# Reshaping a minibinder for CcmA

Our target is CcmA, a cell shape determination protein from Planococcaceae, or possibly one domain of it. The site is a face of strands and glycine-rich loops, with methionine and valine side chains flanked by charged ones.

Target sequence: MKEIEGKIEDNIEIEEDTVLRGMIVGDVQVIGSAEFILSGMVVGDITLYENTNVYIRGTVSGDVINKGGSLEVYGVIDGKLIKEQGTNLIDKDAIIER

The starting binder, 86 residues long: DEKKEESREAFKKLFDLAEEYKEEGIDIEEAIKKLIKIFKKFAKKNGPSKAAYIGFFYFLQLLFGDDEDFDPEELWKLIEEIMEEQ

Modelled complex:
Amino acid sequence: MKEIEGKIEDNIEIEEDTVLRGMIVGDVQVIGSAEFILSGMVVGDITLYENTNVYIRGTVSGDVINKGGSLEVYGVIDGKLIKEQGTNLIDKDAIIER
Amino acid sequence: DEKKEESREAFKKLFDLAEEYKEEGIDIEEAIKKLIKIFKKFAKKNGPSKAAYIGFFYFLQLLFGDDEDFDPEELWKLIEEIMEEQ
């Protein structure tokens, strides 16, 4: 599993299993069959696609758009959760501001 | 949109300063106090929500390592006081 620490100022495509403990300043696309675990922070939007798994334990400052993946939210989404397709589990302690 | 751009600018600056403070050997409590003064400035400009800022300060504990002596309830109260001082 790829591990990201520190800051990335760019839009990022997650194509392999990845855990983010740092910060991405940009938008994130989760594609392929990747598992993405957010422990740090995404300052931007997250979009996830079919056959992907996203676990939000940290913070997303923008929107989360589920286009067909498996989403679990335990942390904070400061924007909207947009449920186009896929599955969504929202923990009782999660915060979705919009 | 405007909120999205303000969020990116705010957190990018706060993260850069937090890393600088860490490199200078400033402990997390002092770093949080310094960053909160900057946060007050951004809160006046239609910036991120209170929850997003709390998320960022919670993330700082991760950035500064496993030293988790800082009380989450105390952090929450401090941020609330700052948001009310607007």

The binder meets this face with helices 1 and 3. Its Phe11, Phe15, Phe56 and Phe59 lie over the target's Met23, Met41 and Val43, while helix 1 forms salt bridges to the target's Lys7, Glu9, Asp27 and Asp45. Every structure and binding effect we discuss comes from a prediction model, not a laboratory experiment.

## Phe11Leu, Phe15Ala and Ala52Gly

This mutant scores far below the starting design and has no reliable pose. In helix 1, Phe11 covered the target's Met41 and Val43, and Phe15 its Lys7 and Met23; Ala52 in helix 3 touched its Asp78. Every side chain shrinks, so lost packing is a plausible cause.

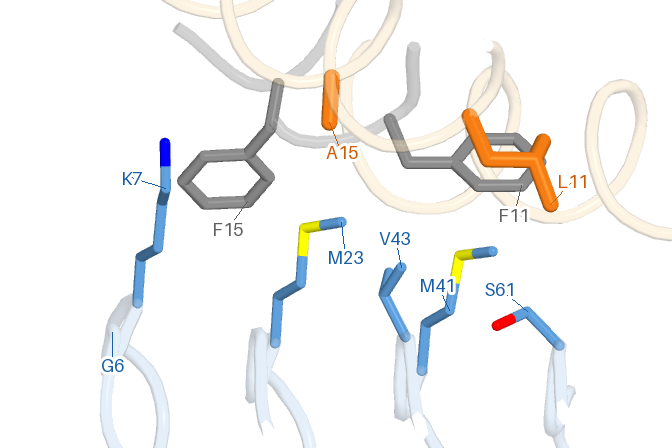
Phe11Leu and Phe15Ala near the target's Met23, Met41 and Val43, with old side chains gray, new ones orange and target residues blue. The close-ups each come from a single predicted structure, whose polar contacts are dashed; only those that persist from model to model count as bonds in the text.

## Phe15Leu, Ala51Gln and Leu62Met

The modelled interaction gets much weaker, with no dependable placement of the binder. Position 15 loses the ring that lay against the target's Lys7 and Met23. In helix 3, glutamine replaces an alanine close against the target's Glu97, and methionine a leucine that grazed its Ser39. We cannot separate these effects.

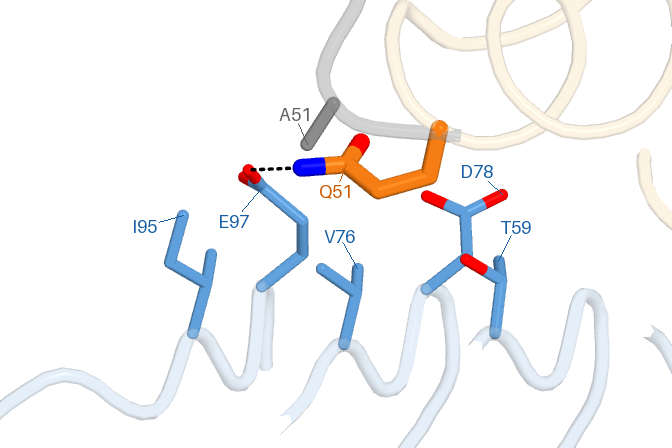
Ala51Gln beside the target's Asp78, Ile95 and Glu97.

## Lys3Val, Asp16Gln and Ser49Arg

Together these score far below the start, and the pose is uncertain. Removing Lys3 takes a like charge away from the target's Arg98. But Asp16 paired with the target's Lys7, and Ser49, in a loop, hydrogen-bonded to its Asp78; disturbing those polar contacts may outweigh any relief.

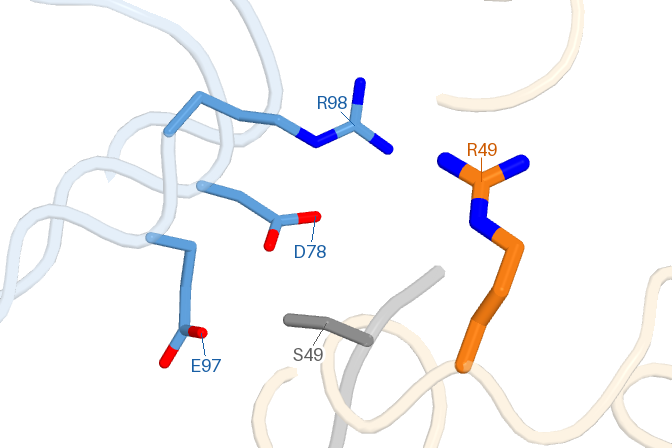
Ser49Arg, laid onto the earlier design's pose, near the target's Asp78, Glu97 and Arg98.

## Ser7Lys, Lys12Arg and Phe15Tyr

This helix 1 mutant scores above the start and becomes the best design so far. Where serine hardly reached the target, lysine forms a salt bridge to the target's Asp78 and a hydrogen bond to its Ser61 backbone. Arg12 retains the pairing with the target's Glu9, and Tyr15 the packing on its Lys7 and Met23. The binder's Lys3 also leaves the target's Arg98. The new lysine is a tempting explanation, though it is not tested alone.

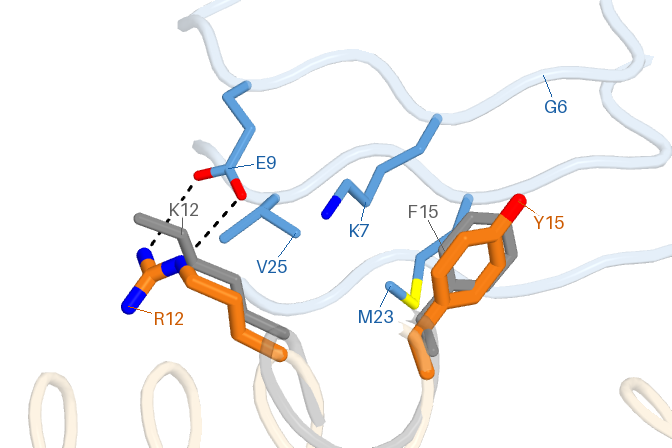
Phe15Tyr and Lys12Arg with the target's Lys7, Glu9 and Met23.

## Lys4Leu

The modelled interaction gets much stronger, and we carry this substitution forward. Early in helix 1, salt bridges to the target's Asp27 and Asp45 give way to leucine packing on its Gly44. The binder's Lys7 and Arg8 gain hydrogen bonds to the target backbone at Asp78 and Val43, respectively.

Why might giving up salt bridges help? Exposed charge pairs compete with water, whereas leucine can lie on the flat surface a glycine offers, perhaps seating the helix better.

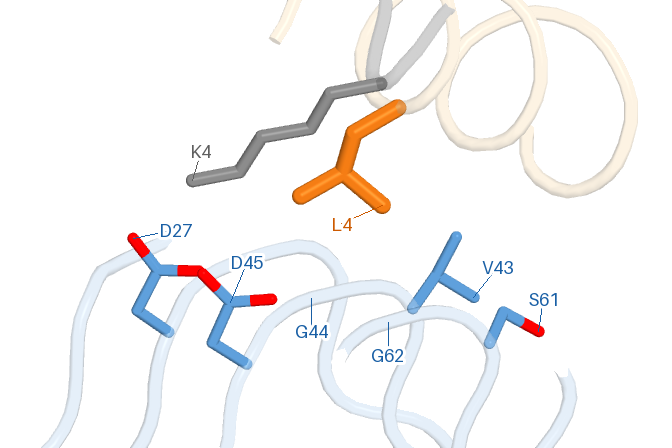
Lys4Leu near the target's Asp27, Gly44 and Asp45.

## Phe11Leu

On its own, this substitution scores far below the best design so far and leaves no trustworthy pose. Leucine is hydrophobic too, but apparently cannot replace the broad ring that helix 1 lays across the target's Met41 and Val43.

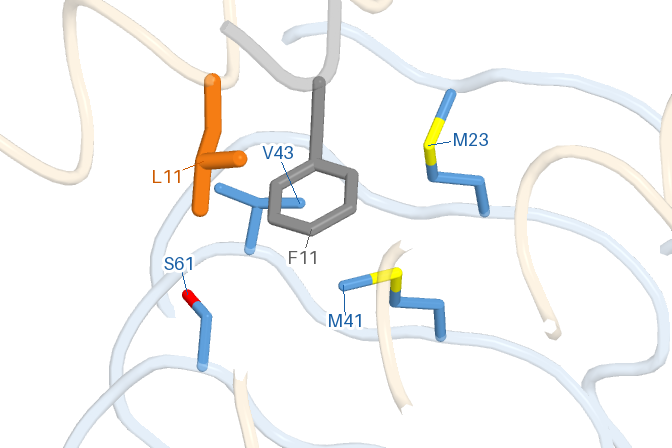
Phe11Leu over the target's Met41 and Val43.

## Tyr15His, Asp16Leu and Ile54Thr

Here the modelled interaction weakens sharply, and the model cannot place the binder with confidence. A smaller, more polar ring replaces the tyrosine on the target's Lys7 and Met23, and the acid paired with that lysine disappears. In helix 3, polar threonine replaces an isoleucine that rested on the target's Val76 and Ile95. Any of these could contribute.

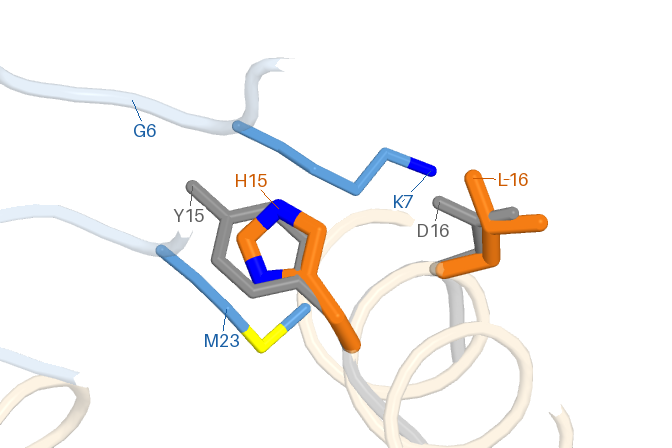
Tyr15His and Asp16Leu, laid onto the earlier design's pose, near the target's Lys7 and Met23.

## Lys7Arg and Leu62Phe

The pair scores far below the best design so far. Arginine keeps the charge, yet only skims the target's Ser61 and Asp78, losing lysine's hydrogen bonds and salt bridge. Phe62 still covers the target's Gly22 and Gly40, as leucine did, and adds its Arg21. The visible damage is thus at binder position 7, although the bulkier ring may share responsibility.

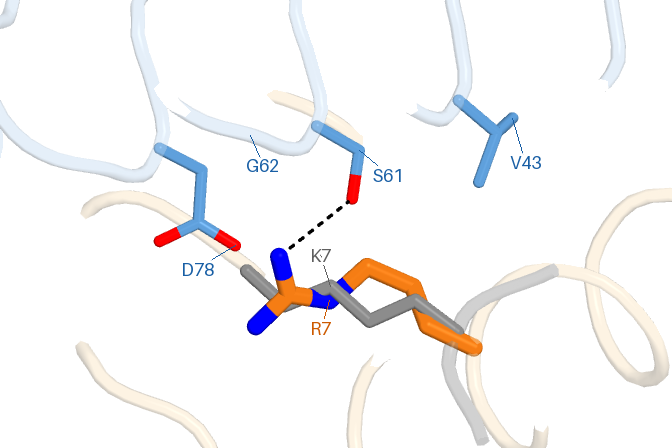
Lys7Arg beside the target's Ser61 and Asp78.

## Leu4Lys, Phe59Leu and Leu62Ile

The modelled interaction becomes much weaker. Lys4 exchanges packing on the target's Gly44 for a salt bridge to its Asp45, undoing an earlier gain. In helix 3, Leu59 only brushes the target's Met23, where phenylalanine covered both Met23 and Met41. Ile62 keeps the target's Gly22 but loses its Gly40. Thinner packing at each position probably adds up.

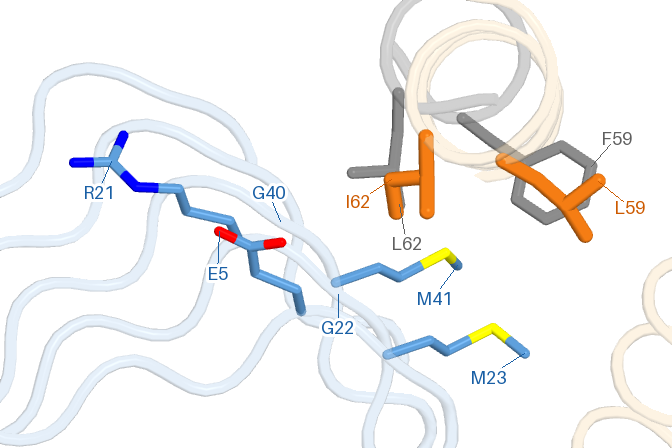
Leu62Ile and Phe59Leu near the target's Gly22, Met23, Gly40 and Met41.

## Ala52Leu, Tyr58Gln and Ile82Ala

This mutant scores above the best design so far and takes its place. In helix 3, Gln58 trades tyrosine's contact with the target's Val76 for packing on its Gly58 and a hydrogen bond to its Thr59. Position 52 still only grazes the target's Asp78, and position 82, in helix 4, makes no lasting contact either way. Glutamine's amide suits a threonine partner and may explain the gain, but it is not isolated.

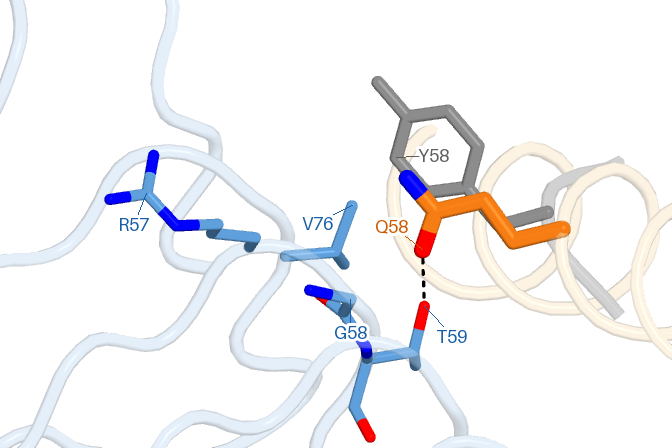
Tyr58Gln with the target's Gly58, Thr59 and Val76.

## Leu4Ser, Gln58Gly and Leu62Met

These substitutions weaken the modelled interaction. Ser4 loses contact with the target's Gly44, and glycine at binder position 58 gives up the target's Gly58 and Thr59. The binder's Arg8 also loses its backbone hydrogen bond. Met62 adds the target's Met23 to its existing contacts, apparently too little to compensate.

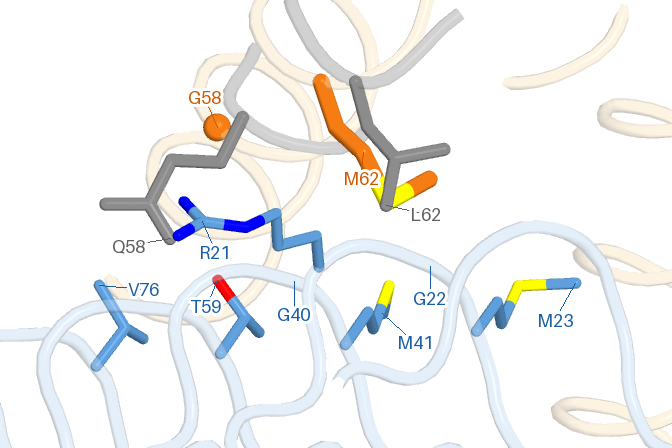
Leu62Met and Gln58Gly near the target's Gly22, Met23, Gly40 and Thr59.

## Leu4Lys and Glu84Lys

The mutant scores far below the best design so far. Lys4 recovers its salt bridges to the target's Asp27 and Asp45, but the packing on Gly44 goes, as does the bond from the binder's Arg8 to the target's Val43 backbone. Position 84, in helix 4, has no stable target contact, so reversing Lys4Leu is the likelier cause.

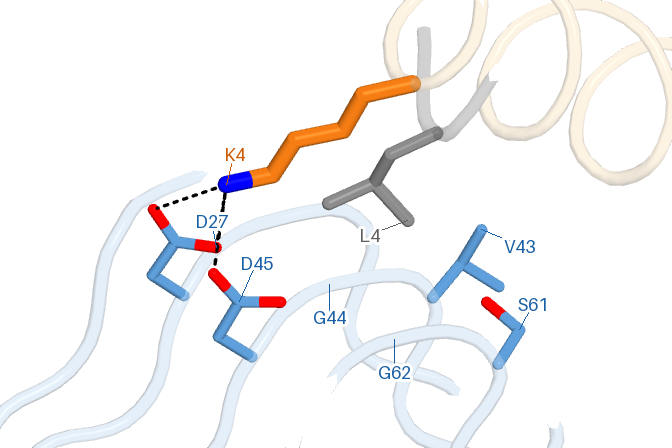
Leu4Lys among the target's Asp27, Gly44 and Asp45.

## Tyr15Met, Ala51Ser and Gln58Glu

We get a much weaker modelled interaction. Met15 shifts from the target's Met23 toward its Glu9 and Val25, and lacks the hydrogen bond tyrosine now makes to its Lys7 backbone. Ser51 gains a hydrogen bond to the target's Asp78; Glu58 keeps one to its Thr59 but leaves its Gly58. The binder's Arg8 and Arg12 also lose contacts, suggesting that helix 1 sits less well.

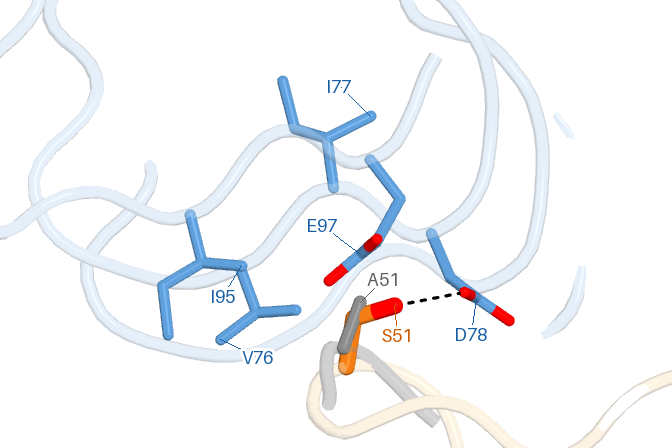
Ala51Ser beside the target's Asp78 and Glu97.

## Lys7Arg, Lys50Ala and Gly55Ser

This combination scores below the best design so far. Arginine holds the target's Asp78 this time, but again lacks lysine's bond to its Ser61 backbone. In helix 3, Ala50 gives up a slight contact with the target's Ile95, while position 55 stays marginal. Lysine's compact tip may fit between the target's Ser61 and Asp78 better, though arginine is never tested alone.

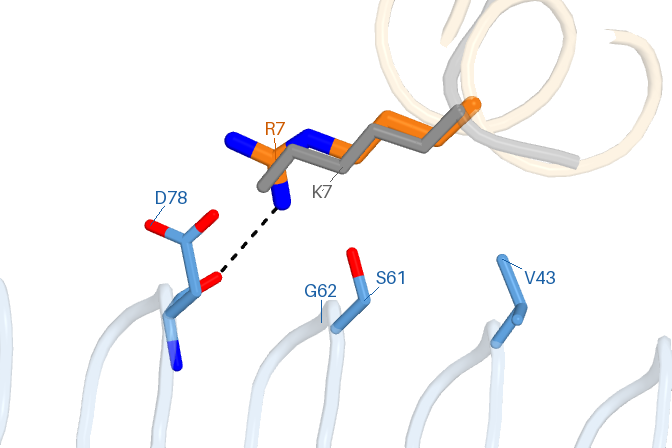
Lys7Arg with the target's Val43, Ser61 and Asp78.

## Lys50Tyr and Ile54Met

The modelled interaction gets stronger, giving us a new best design so far. In helix 3, Tyr50 rests on the target's Ile95, which lysine scarcely touched. Met54 retains that isoleucine but lets go of the target's Val76. Better nonpolar cover of Ile95 is a reasonable explanation, with the credit belonging to the pair.

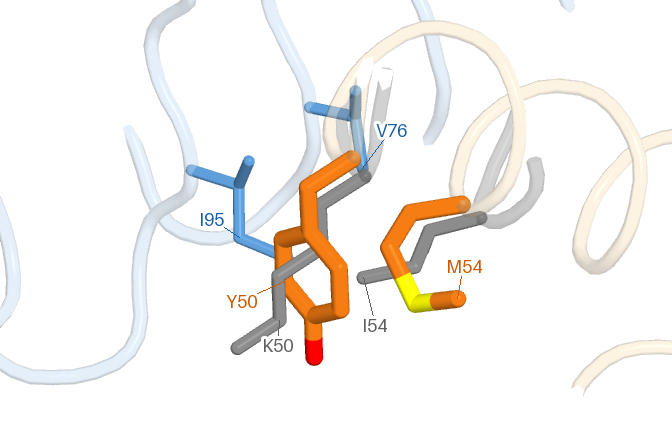
Ile54Met and Lys50Tyr near the target's Val76 and Ile95.

## Leu4Lys, Phe59Val and Glu80Lys

This mutant scores far below the best design so far. Lys4 leaves the target's Gly44 for its Asp45 and Asp63, while the binder's Lys7 and Arg8 lose hydrogen bonds to the target backbone. Val59 hardly reaches the target's methionines, and position 80, in helix 4, has no persistent contact. Once more, salt bridges seem a poor exchange for packing.

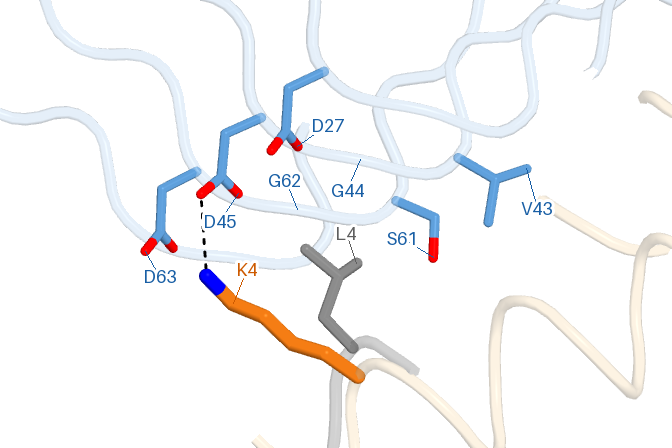
Leu4Lys near the target's Gly44, Asp45 and Asp63.

## Tyr15Phe, Tyr50Thr and Leu62Val

The modelled interaction is much weaker. Phe15 keeps its packing but has no hydroxyl to bond with the target's Lys7 backbone, and Thr50 only grazes its Ile95. Val62 still touches the target's Gly22 and Gly40. The binder's Ser49 and Gln58 also lose hydrogen bonds to the target's Glu97 and Thr59 backbone, so several losses may accumulate.

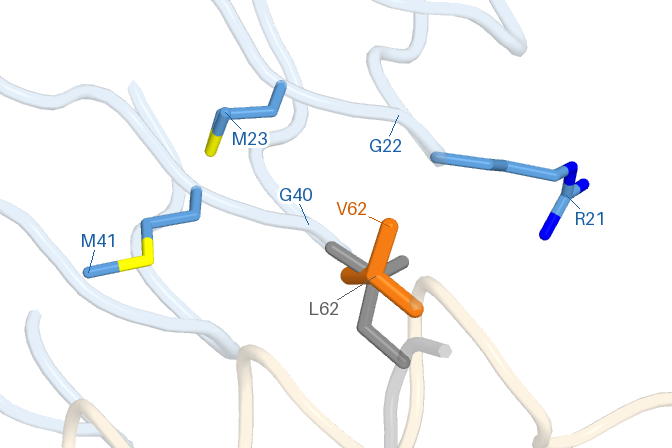
Leu62Val near the target's Gly22 and Gly40.

## Phe59Val

Alone, this substitution scores below the best design so far. Valine makes only glancing contact with the target's Met23 and Met41, and the binder's Lys7 and Ser49 lose hydrogen bonds. As with leucine here, the side chain seems too short to cover both methionines. The drop is smaller than when Leu4Lys and Glu80Lys accompany it.

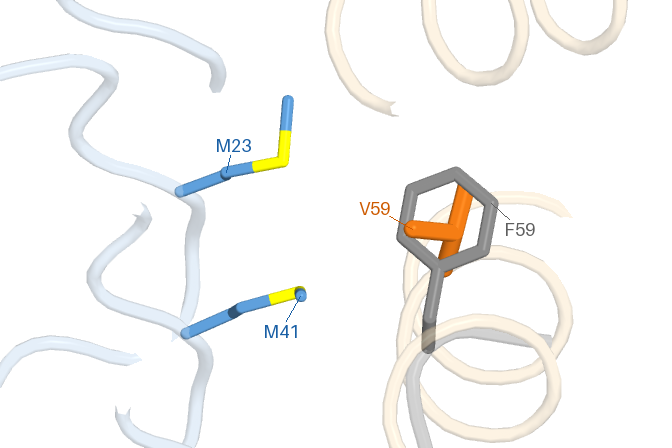
Phe59Val over the target's Met23 and Met41.

## The resulting design

The best design overall carries Lys4Leu, Ser7Lys, Lys12Arg, Phe15Tyr, Lys50Tyr, Ala52Leu, Ile54Met, Tyr58Gln and Ile82Ala. It scores far above the start, with a confidently predicted interface.

Final sequence: DEKLEEKREAFRKLYDLAEEYKEEGIDIEEAIKKLIKIFKKFAKKNGPSYALYMGFFQFLQLLFGDDEDFDPEELWKLIEEAMEEQ

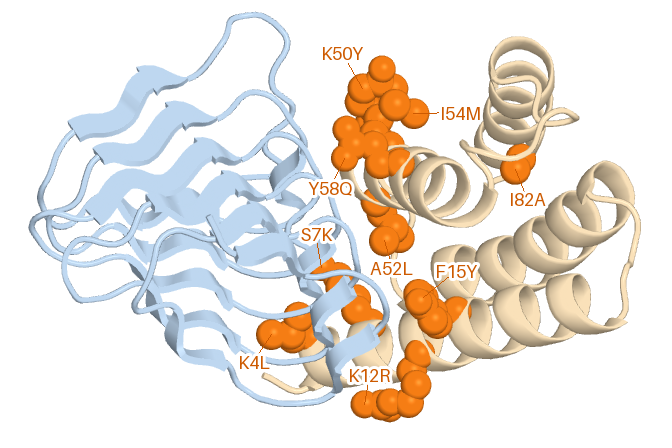
The final complex, with the target pale blue, the binder pale orange and side chains that differ from the start as orange spheres.

## What CcmA wants from a binder

The predictions favor aromatic rings over the target's Met23, Met41 and Val43, and leucine on its Gly44. Single substitutions support the binder's Phe11, Phe59 and Leu4 directly.

Combined substitutions give softer support to the rest. They favor tyrosine at binder position 15 for packing and a backbone bond, and lysine at 7 to link the target's Ser61 and Asp78. In helix 3, they favor Gln58 facing the target's Thr59, Tyr50 and Met54 on its Ile95, and Leu62 over its Gly22 and Gly40. The binder's Arg8, Arg12 and Asp16 complement the target's Asp27, Glu9 and Lys7, though their individual worth is untested.

The predictions argue against shrinking the central rings, assuming arginine can stand in for lysine at binder position 7, and placing lysine at position 4 just because acids lie nearby.